Target, mouse protein S100-A8: PSELEKALSNLIDVYHNYSNIQGNHHALYKNDFKKMVTTECPQFVQNINIENLFRELDINSDNAINFEEFLAMVIKVGVASHKDSHKE

Starting binder, a nanobody (VHH) of 115 residues: QLQLVESGGGLVQAGGSMRLSCAASRNVEYELMGWHRQAPGKQRELVAKILLLLTGYADSVKGRFTISRDNTKNTVYLQMNSLKVEDTAVYYCAADDIFENKEYWGQGTQVTVSS

Backbone model:
């Protein structure tokens, strides 16, 4: 597979490694979310209140992060990281 | 610094519609934006929120209110339909910047729904 396909697969794998299966979809609960971000994105979260981040991302307010909400976090981190690579 | 300015509030009859606007002083495309309200003697409560393409609503307003935004104008909207007297409150626009661990609030706009 292409490098982009590998990157997408890795994102999916990370989400699946920390989430729980509910029917035909996954749910990432608060404690597992904390483990995920502290393990996979330590520099992103070192000055962030992770409880507030969880609440921000839980748009549908079901006390879990679905895959769409996980991708929203990836977008926020990616945009911030891209801006960092371009000073000023 | 981020400034948020609400507009569009006022007096409306029950069953009517009203659209609130929240102008941001800079691009907020990737921020969690939301509308909250506070009725007299009550705690401020979340009404609606938007992050990228995802939206969420309080149960009391689902199906009646719609949050949206226009990133070219740095503006977030709240379309309120089928208004009830219980919707009377000061409505606040909020932005949550988790990277800086800051919340930004507007000064609020009064919405009064008369029977």
């Amino acid at each position: 597979p292409s490098e982009l396909e590998k990157a997408l697969s890795n994102l999916i794998d990370v989400y699946h490694n920390y989430s729980n299966i509910q029917g035909n979809h996954h749910a990432l609960y608060k404690n597992d979310f904390k483990k995920m971000v502290t393990t996979e994105c330590p520099q992103f979260v070192q000055n962030i209140n992770i409880e507030n981040l969880f609440r921000e991302l839980d748009i549908n307010s079901d006390n879990a992060i679905n895959f769409e909400e996980f991708l929203a976090m990836v977008i926020k981190v990616g945009v911030a990281s891209h801006k960092d690579s371009h000073k000023e | 610094q981020l400034q948020l300015v609400e507009s569009g509030g006022g007096l409306v009859q029950a069953g009517g519609s009203m659209r609130l606007s929240c102008a941001a002083s800079r691009n907020v495309e990737y921020e969690l934006m939301g509308w909250h309200r506070q009725a007299p003697g009550k705690q401020r409560e979340l009404v609606a929120k938007i992050l990228l393409l995802l939206t969420g609503y309080a149960d009391s307003v689902k199906g009646r209110f719609t949050i949206s935004r226009d990133n070219t104008k740095n503006t977030v909207y709240l379309q309120m339909n089928s208004l009830k007297v219980e919707d009377t409150a000061v409505y606040y626009c909020a932005a949550d910047d988790i990277f800086e661990n800051k919340e930004y609030w507007g000064q609020g706009t009064q919405v009064t729904v008369s029977s």

The site ran from F44 to about A80 of the target, across helices and their connecting loops. It mixed nonpolar residues (F44, I48, L53, I59, A72, I75, V79) with acidic ones (E56, D58, E68, E69) and the basic K76. In the starting complex, the binder's CDR1 met target E56, I75, K76 and V79; CDR2 covered the surface around target I59, E69 and A72; and CDR3 reached target F44, N52, L53, E56, K76 and A80.

All structures and binding outcomes here were predicted by computer, and none was measured. Residues are numbered sequentially along each chain, without an antibody numbering scheme. Each variant was made from the best design so far, called the incumbent.

## Variant 1: M33V/D96S/I98V

Predicted binding under M33V/D96S/I98V was improved. In CDR3, binder D96 had held a negative charge close to target E56, whereas the neutral serine only grazed that residue, probably relieving a repulsion. Binder V98 kept the isoleucine's contacts with target N52, L53 and E56 and added I48. Position 33 in CDR1 had no consistent contact before or after. Elsewhere, binder K49 gained a hydrogen bond to target S61.

No edit was tested alone, so the credit belonged to the set. All three were carried forward.

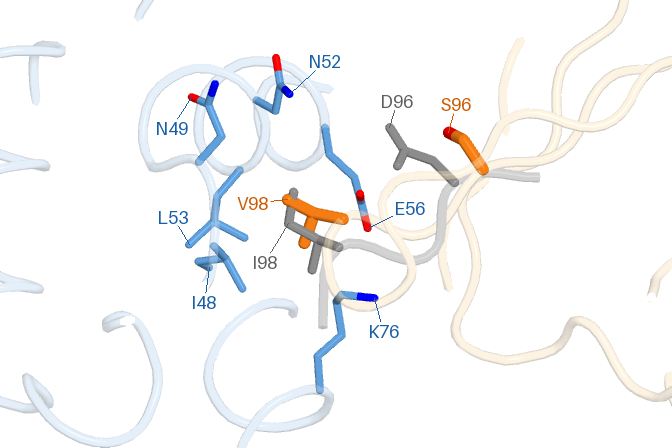
Binder edits I98V and D96S, with old side chains in gray and new ones in orange, beside target I48, N49, N52, L53, E56 and K76 in blue. In every panel, a dashed line is a polar contact in that particular model; the text goes by what most predictions agree on, which may be fewer bonds.

## Variant 2: L53G

When L53G was modeled in the binder, the complex was essentially unaffected. This CDR2 position made no lasting contact as leucine or glycine, which suggested that the interface did not need its side chain. In CDR3, F99 picked up target L53 while V98 lost target I48. The incumbent stayed.

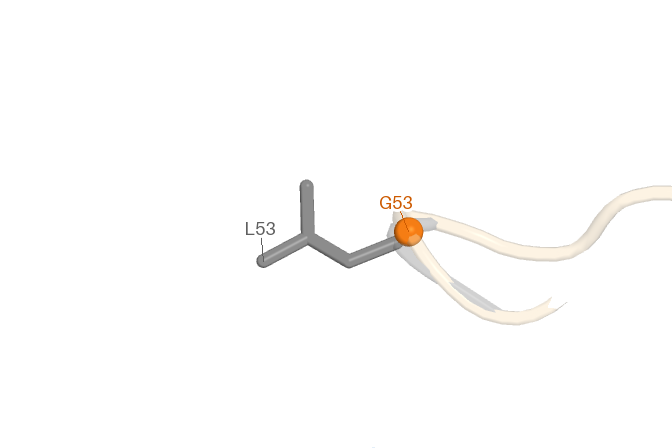
Binder edit L53G, with no target residue close enough to be drawn.

## Variant 3: E31N/L32P/F99W

Given E31N/L32P/F99W, computed binding stayed about level. The larger ring of binder W99 kept target I48 and K76 and also reached F44 and A80. Binder P32 rested against target E56, as the leucine had. Binder E31 had formed a salt bridge with target K76 in the starting design, but had no regular contact in the incumbent, and neither did N31.

Binder K49 exchanged its hydrogen bonds to target S61 and the D58 backbone for one to the R55 backbone. Gains and losses may have canceled, and the set was not kept.

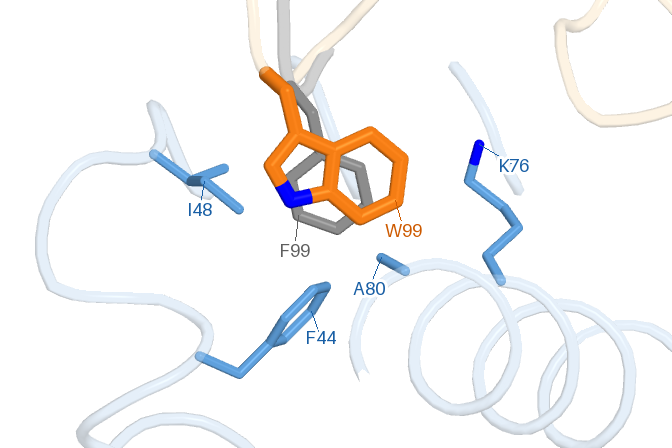
Binder edit F99W with target F44, I48, K76 and A80.

## Variant 4: L52Y

L52Y left the binder's predicted hold looser than the incumbent's. The CDR2 leucine had lain against target A72 and I75, about one helical turn apart, while tyrosine touched only I75. A long, flat ring probably fitted this small nonpolar patch less well than a branched aliphatic side chain. The edit was dropped.

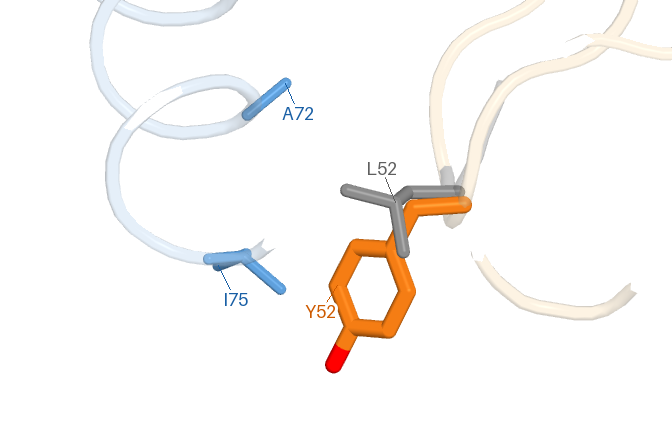
Binder edit L52Y with target A72 and I75.

## Variant 5: F99Y

For F99Y, the prediction was a setback. In CDR3, F99 had contacted target I48 and K76. Tyrosine kept I48 but traded K76 for F44, and neighboring binder V98 lost target L53. The edit added only a hydroxyl, which may have been costly to bury among nonpolar groups and may have shifted the loop. Phenylalanine was retained.

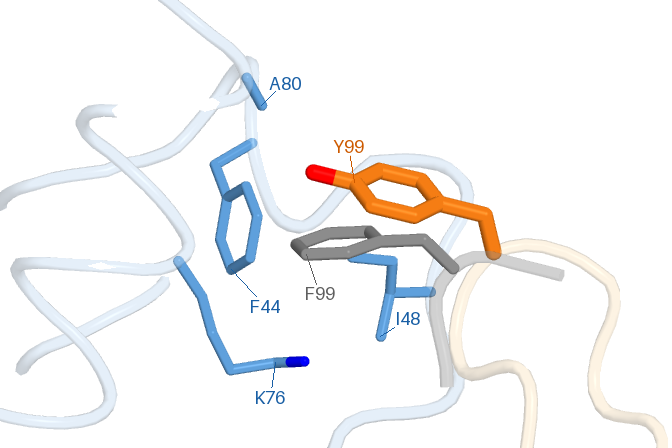
Binder edit F99Y with target F44, I48, K76 and A80.

## Variant 6: L32N/T55Y/F99Y

Under L32N/T55Y/F99Y, modeled binding was impaired. Binder N32 stayed against target E56 and added a hydrogen bond to its backbone, while Y55 in CDR2 only brushed target I59, like the threonine before it. Binder Y99 met target F44 and A80 in place of I48 and K76. Binder V98 also lost target I48, and binder K49 swapped its hydrogen bond to target S61 for one to the R55 backbone.

F99Y had been unfavorable alone and was a likely contributor, though the effects of the other edits could not be separated. None was kept.

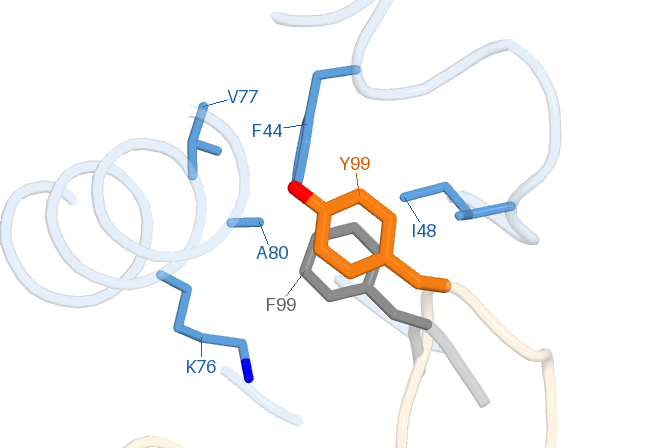
Binder edit F99Y with target F44, I48, K76, V77 and A80.

## Variant 7: V98Y

When V98Y was modeled, the complex was destabilized. The CDR3 valine had nestled among target I48, N52, L53 and E56. Tyrosine kept I48 and L53 and reached target K76, but gave up N52 and E56. Although binder F99 gained target A80, the tyrosine seemed too bulky to sit along the helix as valine had. The incumbent stood.

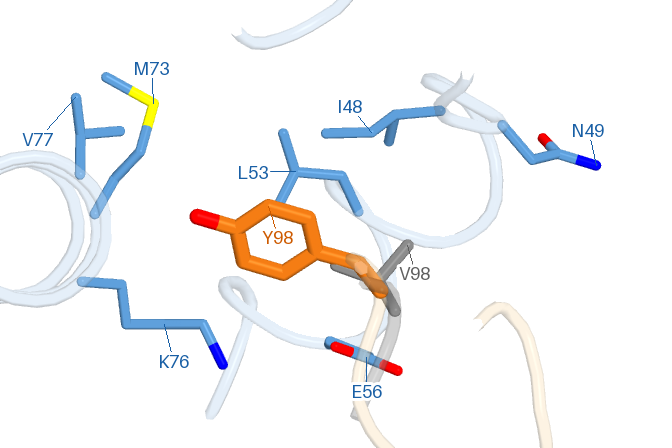
Binder edit V98Y with target I48, N49, L53, E56, M73, K76 and V77.

## Variant 8: Y30V

With Y30V, predicted binding held roughly steady. The shorter CDR1 residue lost target I75 but kept V79 and the backbone hydrogen bond to K76, a bond that needs no particular side chain. Binder S96, V98 and F99 gained contact with target E56, K76 and A80, respectively, perhaps offsetting the loss. The edit was not adopted.

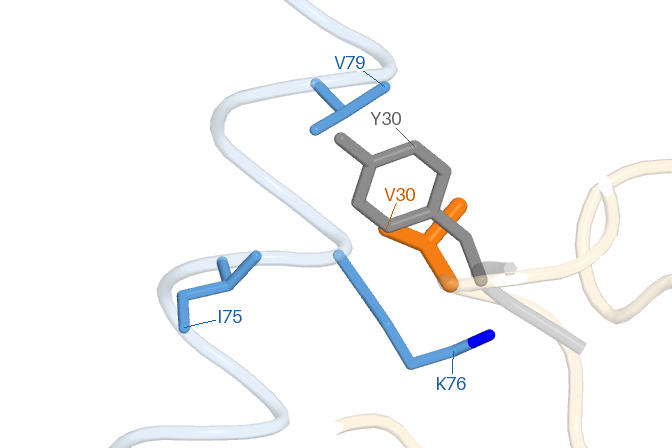
Binder edit Y30V with target I75, K76 and V79.

## Variant 9: T55K

T55K left the computed hold on the target about as it was. Both threonine and lysine merely skimmed target I59, and binder V98 lost target I48. This CDR2 position appeared too peripheral for a positive charge to benefit from the site's acidic residues. Threonine stayed.

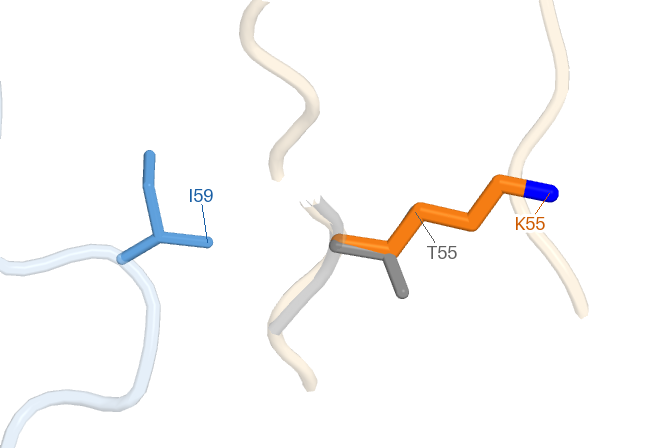
Binder edit T55K with target I59.

## Variant 10: K102A

For K102A, the prediction was a slight improvement. This CDR3 position did not consistently touch the target as lysine or alanine, so the contacts did not explain the gain. The variant became the incumbent.

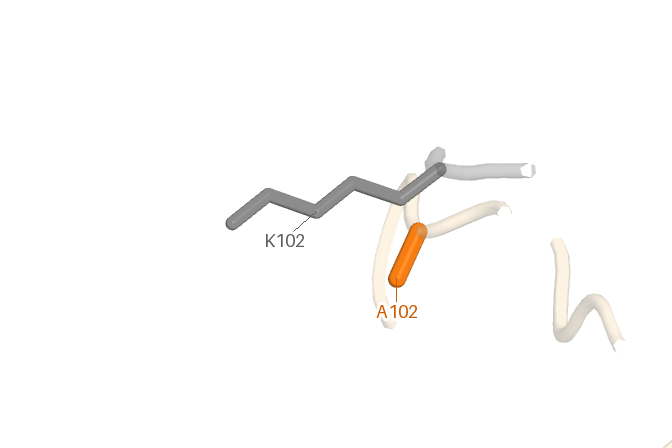
Binder edit K102A, with no target residue near enough to show.

## Variant 11: L52I

Predicted binding under L52I was slightly improved. Binder I52 covered the same target residues as leucine, A72 and I75. Isoleucine is the same size but branches closer to the backbone, and may have fitted a little more snugly on the patch that tyrosine had only partly covered. The edit was carried forward.

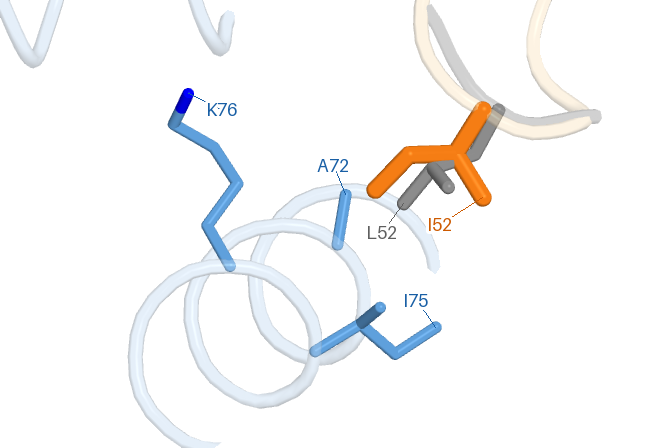
Binder edit L52I with target A72, I75 and K76.

## Variant 12: E31N

When E31N was modeled alone, the complex was stabilized. Neither CDR1 residue had a persistent target partner, so direct contacts gave no explanation. Removing a negative charge may have eased longer-range repulsion from the acidic parts of the site. The same edit had brought no net gain alongside L32P/F99W in an earlier background, which could have masked it. This time it joined the incumbent.

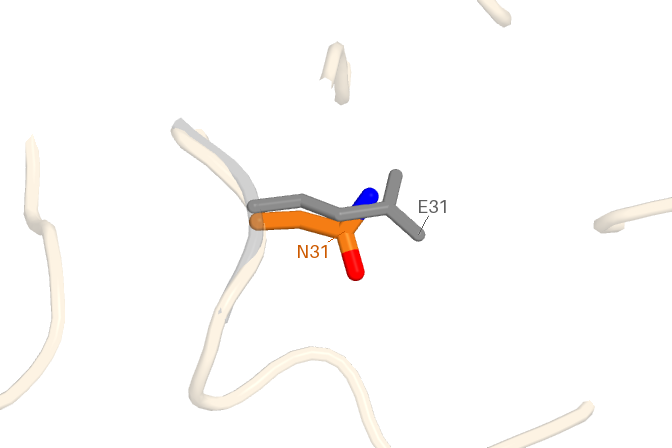
Binder edit E31N, with no target residue within drawing range.

## Variant 13: Y30L

Given Y30L, expected binding stayed about level. Like valine at this CDR1 position, leucine kept target V79 and the backbone hydrogen bond to K76 but lost I75. Binder D97 gained a backbone hydrogen bond to target E56 and binder F99 reached target F44, while binder L51 lost target K76. Tyrosine was retained.

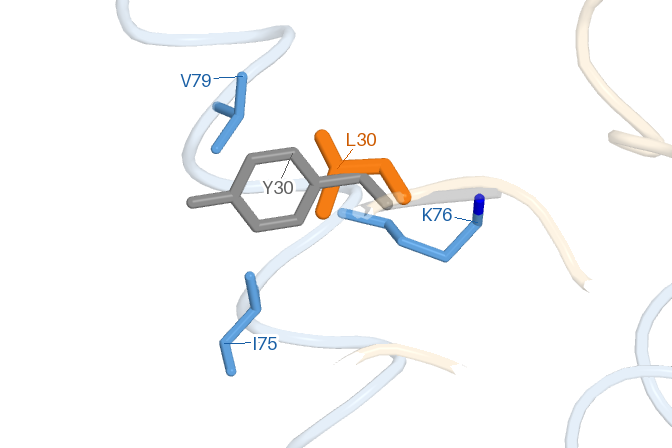
Binder edit Y30L with target I75, K76 and V79.

## Variant 14: L32M/L51E/L54T

L32M/L51E/L54T left the predicted hold far looser than the incumbent's. Binder L32 had leaned on target E56, binder L51 on target I59 and K76, and binder L54 on target I59, E68 and E69. The variant could not be placed reliably on the target, so its new contacts were unknown. Making both CDR2 leucines charged or polar plausibly removed the nonpolar cover over target I59, but no single edit could be blamed. The set was discarded.

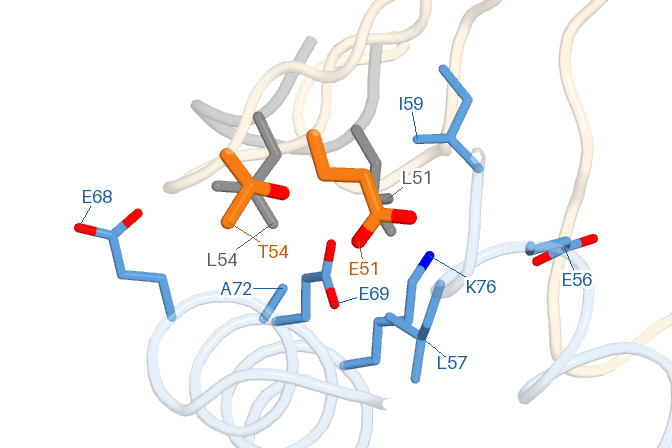
Binder edits L54T and L51E with target E56, L57, I59, E68, E69, A72 and K76.

## The final design and what the predictions favored

The best design was variant 12, carrying E31N/M33V/L52I/D96S/I98V/K102A: QLQLVESGGGLVQAGGSMRLSCAASRNVEYNLVGWHRQAPGKQRELVAKILILLTGYADSVKGRFTISRDNTKNTVYLQMNSLKVEDTAVYYCAASDVFENAEYWGQGTQVTVSS

Its predicted binding was far better than that of the starting design, with moderate confidence in the modeled interface.

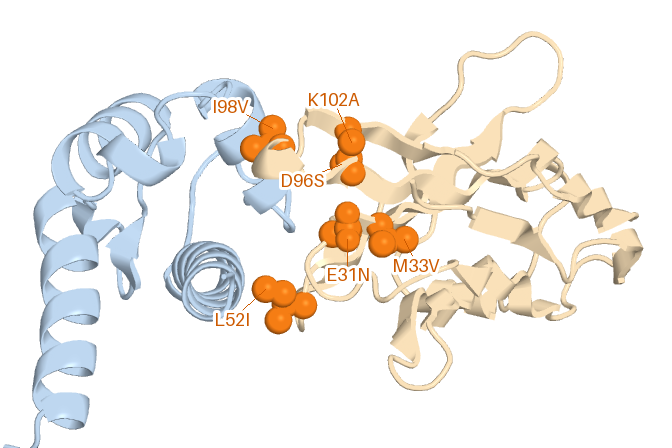
The whole final complex, with the target in pale blue, the binder in pale orange and the side chains that differ from the start as orange spheres.

In CDR2, the predictions favored an aliphatic surface: binder L51 and L54 around target I59, and binder I52, narrowly ahead of leucine, against target A72 and I75. Binder K49, which was never edited, added hydrogen bonds to target S61 and the D58 backbone.

In CDR3, they favored a compact V98 against target I48, N52, L53 and E56, and a nonpolar ring at binder position 99, where phenylalanine finally met target I48, L53, K76 and V77. Neutral binder S96, introduced as part of a set, formed a hydrogen bond to target E56. Binder D97 also lay near that like charge, but made a salt bridge with target K76.

In CDR1, position 30 tolerated smaller nonpolar residues that kept target V79 and the backbone bond to K76. Uncharged residues were preferred at binder position 31 and, slightly, at 102, despite no steady contact. The predictions argued against tyrosine at binder positions 52, 98 and 99, and most strongly against the combined replacement of binder L32, L51 and L54 that made the CDR2 surface more polar.